The target is an XRE family transcriptional regulator from Alphaproteobacteria.

Target sequence: MLLRDIERFLRQTDMPWTKFGRLAAQDPRFVADLRNGRVPRGDTAARVERFMQTYLTGAGENRHAV

Starting nanobody, numbered sequentially along the chain: QVQLVETGGGLVQPGGSLRLSCTASGFNFDDYMMNWVRQAPGKGLEWLSGIIYLFNIKYYADSVKGRFTISRDNAKNTLYLQMNSLQPDDTAVYFCAKPRGGFVLGHGTLDAFDYWGQGTQVTVSS

This is the structural model for those sequences.
Amino acid sequence: MLLRDIERFLRQTDMPWTKFGRLAAQDPRFVADLRNGRVPRGDTAARVERFMQTYLTGAGENRHAV
Amino acid sequence: QVQLVETGGGLVQPGGSLRLSCTASGFNFDDYMMNWVRQAPGKGLEWLSGIIYLFNIKYYADSVKGRFTISRDNAKNTLYLQMNSLQPDDTAVYFCAKPRGGFVLGHGTLDAFDYWGQGTQVTVSS
Repeated sequence: MLLRDIERFLRQTDMPWTKFGRLAAQDPRFVADLRNGRVPRGDTAARVERFMQTYLTGAGENRHAV
Repeated sequence: QVQLVETGGGLVQPGGSLRLSCTASGFNFDDYMMNWVRQAPGKGLEWLSGIIYLFNIKYYADSVKGRFTISRDNAKNTLYLQMNSLQPDDTAVYFCAKPRGGFVLGHGTLDAFDYWGQGTQVTVSS
């Protein structure tokens, strides 16, 4: 379930939910809207899920020494 | 209180395989990235692999990529490392480690880990 995955992502990354909305969905109210029962469109849900996966894999421009 | 206990070490011949386990308690295992780190005789700590439960995302150091496979069973609070094609320079004490936060950016940042197991010895020798 998308919201359950988002809540876990937020706990694991300690990212503020408004920042998540801005970055993943270009909407700082996105998480609040989901918490209030809105169902996202399928294409939006897929884009948000890809954001979470990409963020966790570190596939962006940032390369950091371990 | 947090506890991590590694098992499954032993003596194997070159080319052999071992499966390590790490049983965790005292924290919500699902919410933490879990990691394997080793220390060869007379050497420093080397981060090997990490795993995040969400989306089952796995990370490997180049030195073990393709030979080692990390996995977890959250129902059993257990972390695993399947080690194949073992060579003498894989001889080390192997530790599981928990980061202070739920997630560590930049794999192998060793000072980010607040709890470590006592380690299990792996010896690869003829």

All structures and binding effects described here are computed, not measured.

The first variant combines D31Y in CDR1 with I57S in CDR2 and is predicted to be damaging. In the starting binder, Asp31 forms salt bridges with target Arg8 and Arg11, while Ile57 rests against target Leu56. The variant cannot be placed reliably, so its contacts are unknown. Losing either the negative charge or the hydrophobic side chain could be responsible, and the starting design stays.

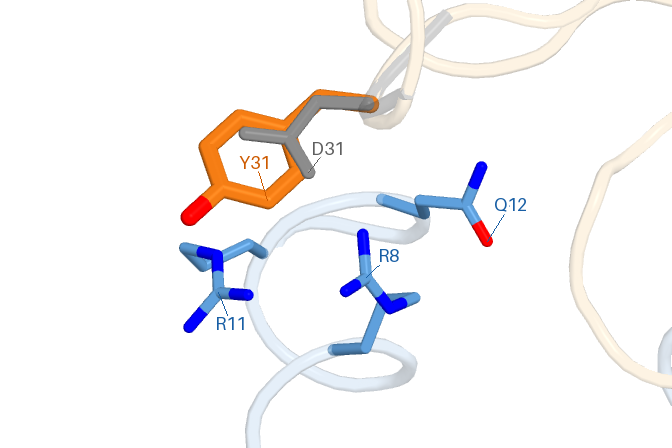
D31Y laid onto the earlier design's pose, with the old side chain gray, the new one orange, and target Arg8, Arg11 and Gln12 blue. Only one of the repeated predictions is pictured each time, with dashes for its possible hydrogen bonds; some don't hold up in repeat predictions, and the text doesn't count them.

Y53E in CDR2 is predicted to be tolerated, with no clear change in binding. The binder's Tyr53 lies against target Arg8, which the glutamate only grazes, while the backbone of binder Asp30 gains a hydrogen bond to that arginine. An acid placed near an arginine does not necessarily form a salt bridge, and Tyr53 is kept.

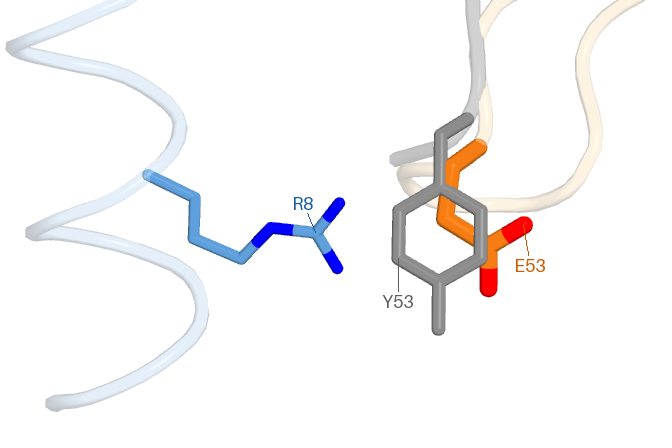
Y53E beside target Arg8.

Pairing D30E with F55H gives a predicted loss. Binder Asp30 only brushes target Arg8 and Gln12, but Phe55 sits against Met52, Gln53 and Leu56 on a target helix. No dependable pose emerges for the variant. A smaller, more polar histidine plausibly suits that largely hydrophobic surface less well, though its effect cannot be separated from that of D30E.

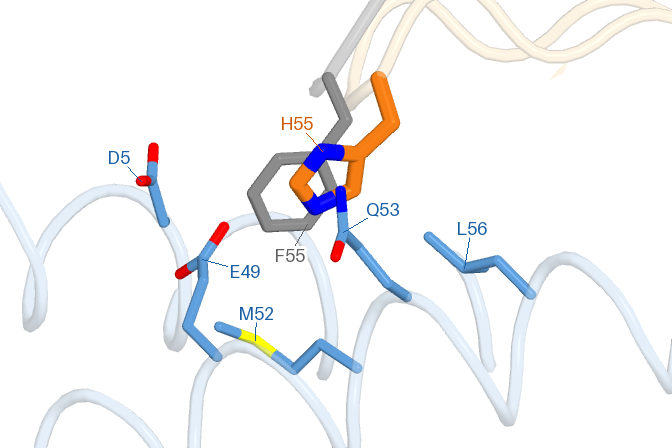
F55H with target Asp5, Glu49, Met52, Gln53 and Leu56.

G101K and G108L, both in CDR3, are together predicted to improve binding. Binder Gly101 has no lasting contact, whereas the lysine just reaches target Arg11 and Asp14. Position 108 gives up a faint contact with target Val66, and binder Asp31 now also packs against target Arg11. A positive charge near Asp14 may help, but neither substitution is tested alone. Both enter the best design so far.

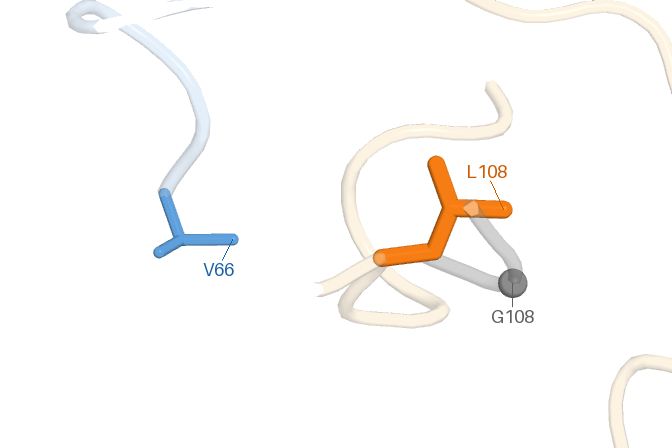
G108L with target Val66.

On that background, G102S is predicted to impair binding. Binder Gly102 skims target Gln12, Thr13 and Asp14, while the serine makes a hydrogen bond to the backbone of target Arg11. The pose shifts, bringing binder Phe103 against target Gln12 and Leu56 but breaking a salt bridge between binder Asp30 and target Arg8. Glycine may allow a loop shape that is worth more than the added contacts, and it stays.

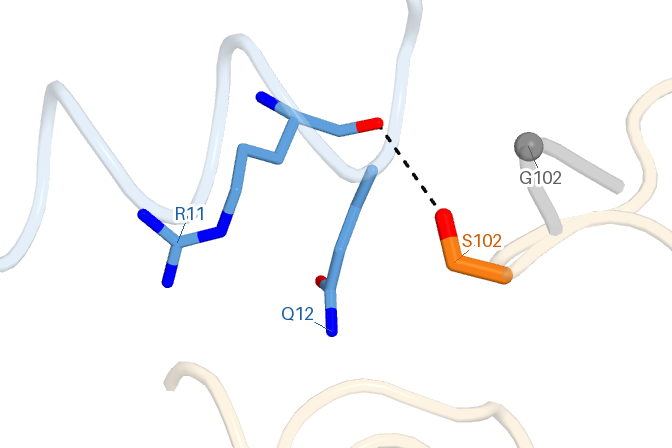
G102S with target Arg11 and Gln12, the old binder laid onto the new pose.

F55Y with G102T is a predicted loss. Binder Phe55 covers target Glu49, Met52, Gln53 and Leu56, but tyrosine keeps only Met52 and Gln53. Binder Thr102 lightly touches target Arg11 and Gln12. As the pose moves, binder Phe103 meets target Gln12, while Asp30 loses its salt bridge to target Arg8 and Asp31 its packing against target Arg11. Either the added ring hydroxyl or the loss of glycine could be the cause.

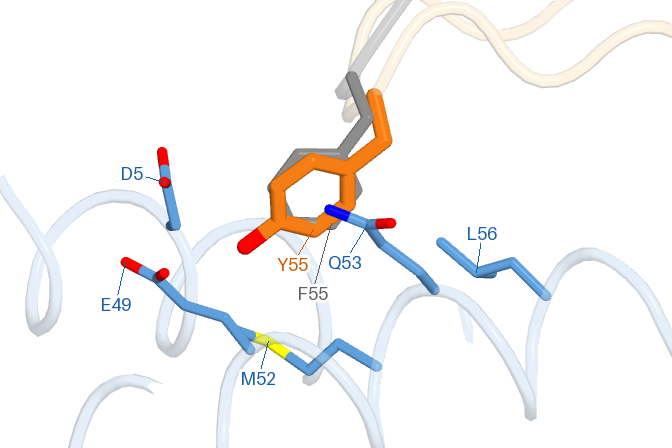
F55Y among target Asp5, Glu49, Met52, Gln53 and Leu56.

The single CDR1 substitution M33H is predicted to be damaging. Binder Met33 grazes target Gln12, and in a shifted pose the histidine grazes target Leu56 instead. The backbones of binder Asp30 and Tyr53 gain hydrogen bonds to target Arg8, and binder Tyr32 settles against Gln12. These apparently do not make up for three binder losses: the Asp30 salt bridge, Asp31 packing against target Arg11, and Phe55 packing against Leu56.

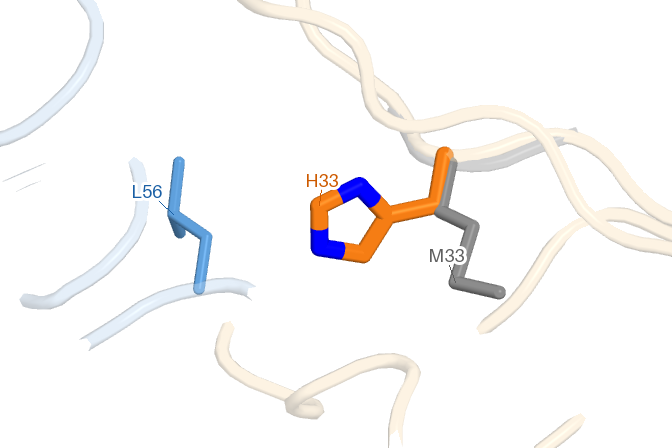
M33H with target Leu56, the old binder laid onto the new pose.

K101N and V104Q together are predicted to impair binding. Binder Lys101 lightly contacts target Arg11 and Asp14, and Val104 does the same with target Gln12, Thr13 and Leu56. Neither new amide finds a steady partner. The binder moves, gaining backbone hydrogen bonds to Gln12 through Asp31 and Phe103, but its Ile52 leaves target Leu56 and its Leu54 leaves target Arg8. The lost CDR2 packing may outweigh the new polar contacts.

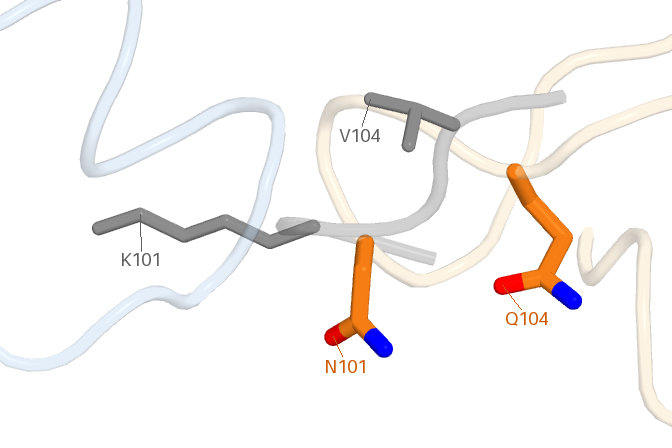
V104Q and K101N, with the old binder laid onto the new pose.

Combining K101A with D111N produces a predicted loss. Both substitutions remove a CDR3 charge, and the faint contacts of binder Lys101 with target Arg11 and Asp14, and of binder Asp111 with target Val66, disappear. In the altered pose, the binder's Asp31 backbone bonds to target Gln12, and its Phe103 lies against Gln12 and Leu56. The result fits a useful role for the lysine without isolating it.

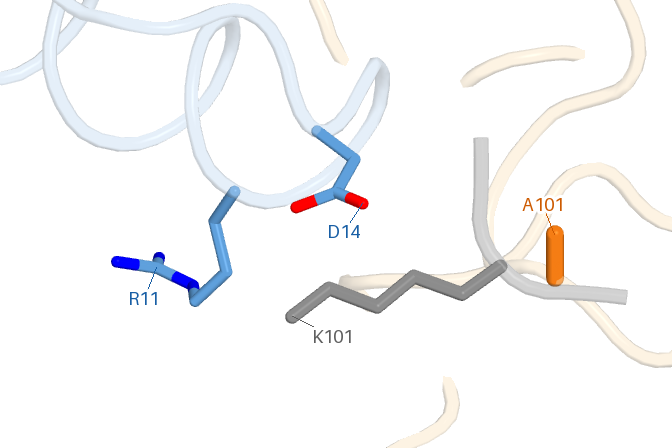
K101A near target Arg11 and Asp14.

Y32N with G102T is predicted to be damaging. Asparagine drops the light contact that binder Tyr32 makes with target Gln12, and Thr102 only skims target Arg11 and Gln12. The pose shifts, with binder Phe103 gaining Gln12 as the Asp30 salt bridge and the Asp31 packing are lost. All three variants that replace Gly102 move the binder and break that bridge to target Arg8, which suggests that a side chain here is hard to accommodate.

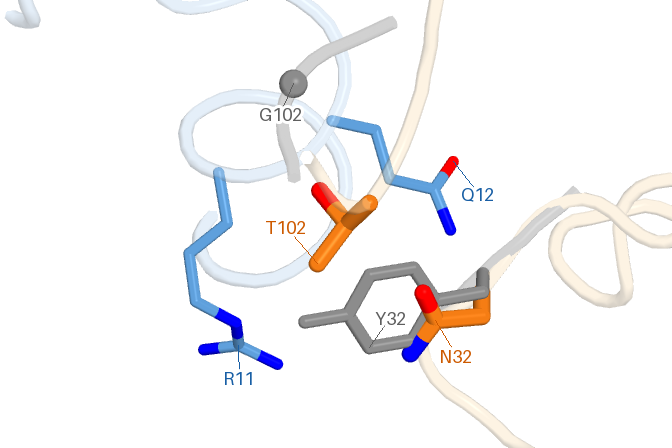
G102T and Y32N with target Arg11 and Gln12, the old binder laid onto the new pose.

D31L plus K101E brings a large predicted loss. Leucine cannot form the salt bridges that binder Asp31 makes with target Arg8 and Arg11, and glutamate puts a negative charge where binder Lys101 approaches target Asp14. Spoiled charge pairing at both sites is a reasonable explanation, but the variant has no reliable pose to check it against.

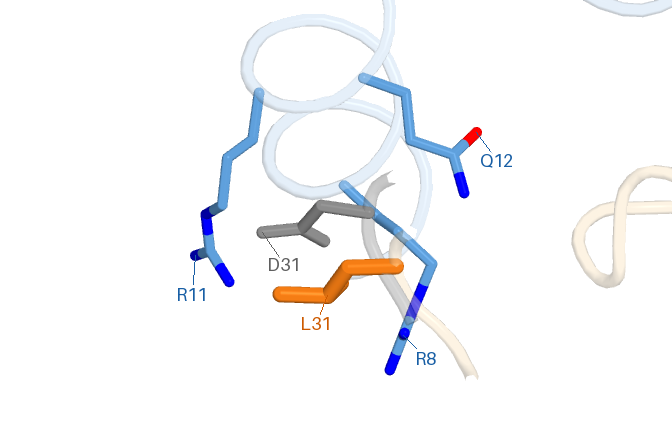
D31L with target Arg8, Arg11 and Gln12.

The variant carrying I52N and T109S is predicted to impair binding. Binder Ile52 packs against target Gln12 and Leu56, whereas asparagine hardly reaches Leu56. Serine, a methyl group short of binder Thr109, loses target Val66. The binder shifts and picks up other contacts with target Arg8 and Gln12, but gives up its Asp30 salt bridge and the packing of Asp31 and Phe55 against target Arg11 and Glu49, respectively. Both substitutions remove nonpolar surface, which may be the cost.

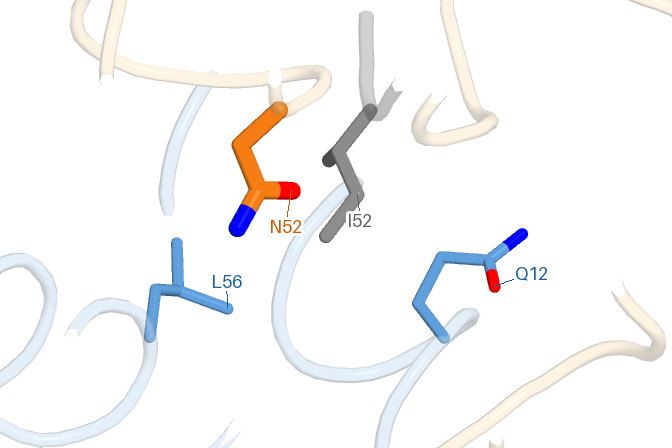
I52N beside target Gln12 and Leu56.

L105G with L108G is predicted to be advantageous. Binder Leu105 only brushes target Asn62, and the glycine brushes target Ala59. Position 108, now back to its original glycine, has no steady contact either way. The clearer change is at binder Val104, which now packs against target Leu56. Perhaps shedding two little-used leucines lets CDR3 settle closer. This becomes the best design so far, with Lys101 retained.

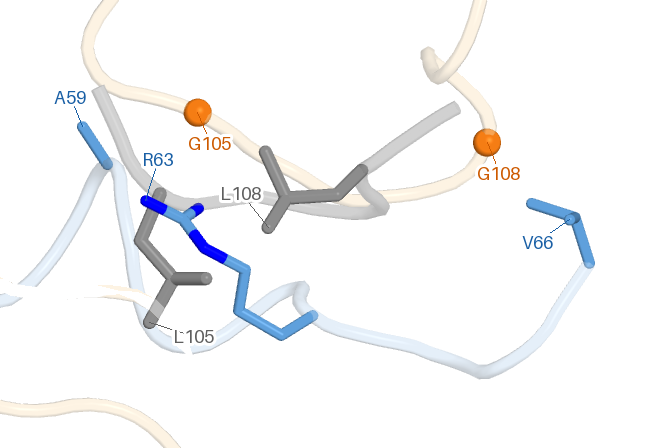
L105G and L108G with target Ala59, Arg63 and Val66.

Adding G106D and H107L to it gives a predicted loss. Binder Gly106 has no stable partner, while the aspartate grazes target Ala59 and His64. Binder Leu107 packs against target Asn62, which His107 only just reaches. Contact increases, so the contacts do not explain this result, and neither substitution is kept.

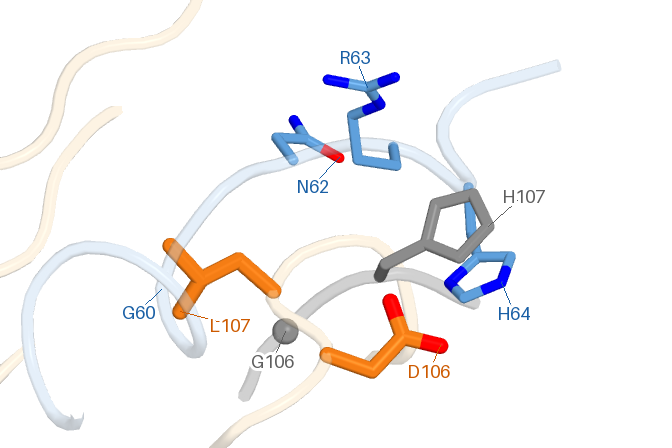
H107L and G106D with target Gly60, Asn62, Arg63 and His64.

L54I together with V104A is predicted to be strongly damaging. Binder Leu54 spans target Asp5, Arg8, Phe9 and Leu56, and isoleucine keeps all but Leu56. Binder Val104 contacts target Gln12, Leu56 and Ala59, whereas alanine lies against target Thr13. Binder Lys101 also stops packing against target Asp14. New contacts elsewhere, including a salt bridge from binder Asp62 to target Arg63, do not compensate. Both substitutions look conservative, yet both withdraw from Leu56, a likely source of the loss.

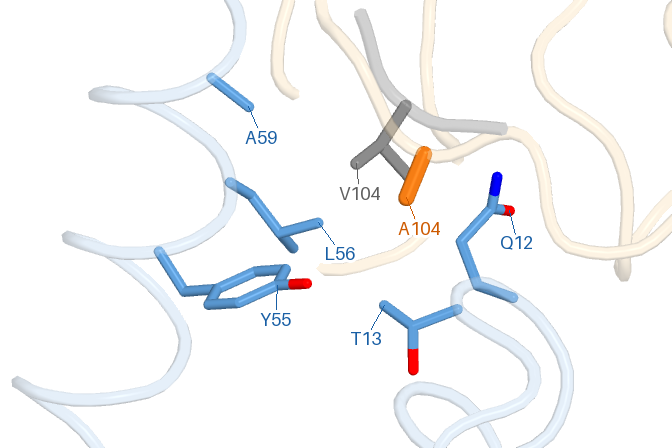
V104A with target Gln12, Thr13, Tyr55, Leu56 and Ala59.

F103I, alone in CDR3, gives a predicted gain. Phenylalanine and isoleucine each make only glancing contact with target Gln12, so the contacts offer no explanation. A smaller, branched side chain may suit the loop better where the ring has little to rest on. Ile103 joins the best design so far.

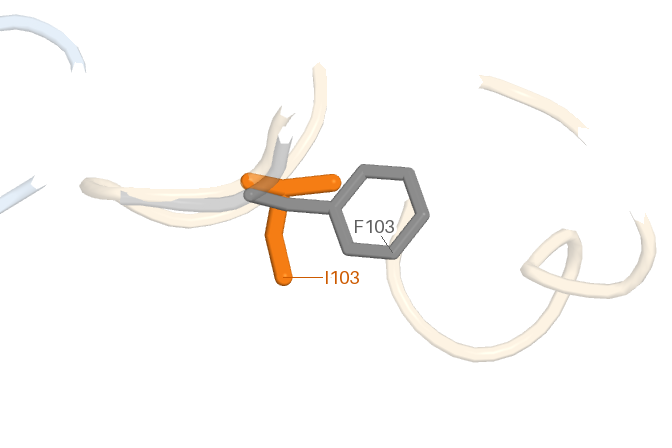
F103I in the binder.

The CDR1 pair D31E and Y32Q is predicted to impair binding severely. Binder Glu31 keeps the aspartate's packing and salt bridge with target Arg11, and Gln32 grazes target Gln12 as the tyrosine does. Farther away, binder Tyr59 gains packing against target Leu56, but binder Lys101 loses the packing and salt bridge it now has with target Asp14. That indirect loss may matter, even with the local charge pair preserved.

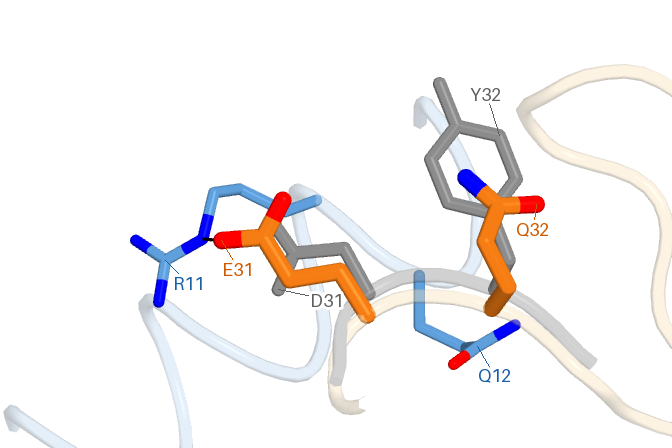
D31E and Y32Q beside target Arg11 and Gln12.

For Y32N with F55W, the prediction is a large loss. Binder position 32 still skims target Gln12. Tryptophan keeps the contacts of binder Phe55 with target Asp5, Met52, Gln53 and Leu56, losing only Glu49. So small a change hardly explains the size of the effect. The larger ring may fit poorly, or Tyr32 may support the binder's own loops.

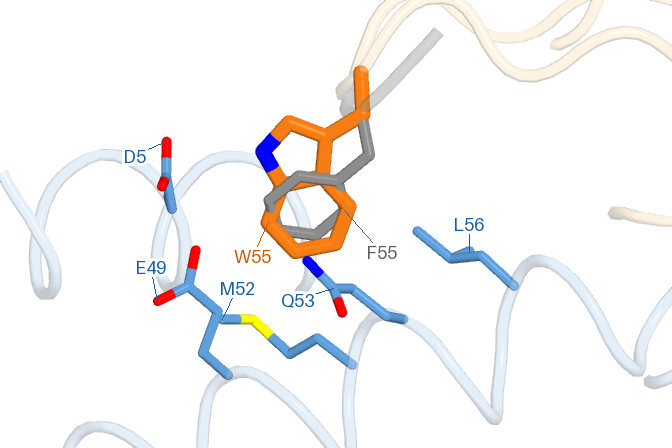
F55W with target Asp5, Glu49, Met52, Gln53 and Leu56.

Y32F combined with Y59R is predicted to be damaging. Binder Phe32 retains the slight contact with target Gln12. Arg59, like the tyrosine it replaces, bonds to the backbone of target Leu56 and rests against target Gly60. The one evident loss is between binder Phe55 and target Asp5, which leaves the cause uncertain. Both tyrosines stay.

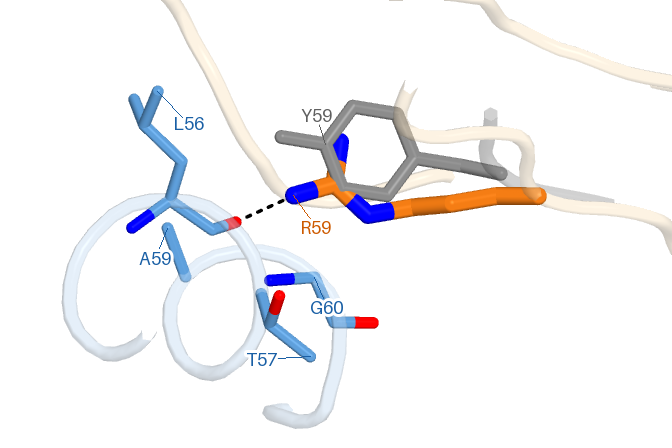
Y59R with target Leu56, Thr57, Ala59 and Gly60.

The best design overall carries G101K, F103I and L105G. It shows a large predicted gain over the start, with an interface modelled at moderate confidence.

Final sequence: QVQLVETGGGLVQPGGSLRLSCTASGFNFDDYMMNWVRQAPGKGLEWLSGIIYLFNIKYYADSVKGRFTISRDNAKNTLYLQMNSLQPDDTAVYFCAKPRKGIVGGHGTLDAFDYWGQGTQVTVSS

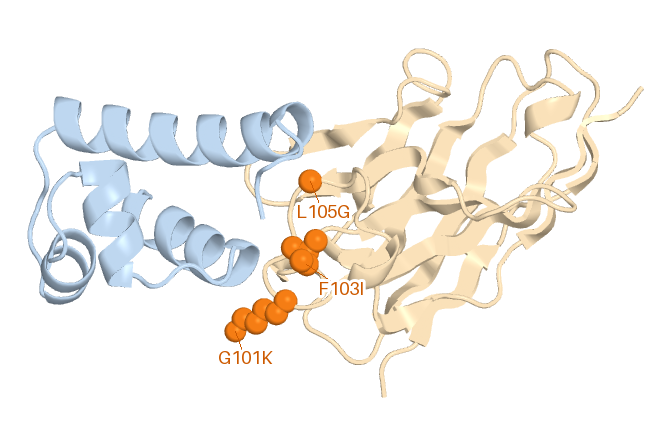
The final complex, with the target pale blue, the binder pale orange and the side chains that differ from the start as orange spheres.

The predictions favor a binder that surrounds target Leu56 with hydrophobic side chains: Ile52, Leu54, Phe55 and Ile57 from CDR2, and Val104 from CDR3. Binder Tyr59 adds a hydrogen bond to that leucine's backbone. Shape seems to matter as much as hydrophobicity, since variants with close substitutes at binder positions 54, 55 and 104 fare worse, although each carries a second substitution.

Beside this patch, the predictions favor matched charges, with binder Asp31 facing target Arg11 and binder Lys101 facing target Asp14. Binder position 53, near target Arg8, accepts tyrosine or glutamate. CDR3 does best with glycine at 102, isoleucine at 103 and, tested as a pair, glycines at 105 and 108. Met33 and Tyr32 of the binder are worth keeping despite their light contacts, though Tyr32 is never changed alone. The things to avoid are polar or smaller residues around target Leu56, disruption of either charge pair, and extra peripheral contacts that come at the price of a shifted pose.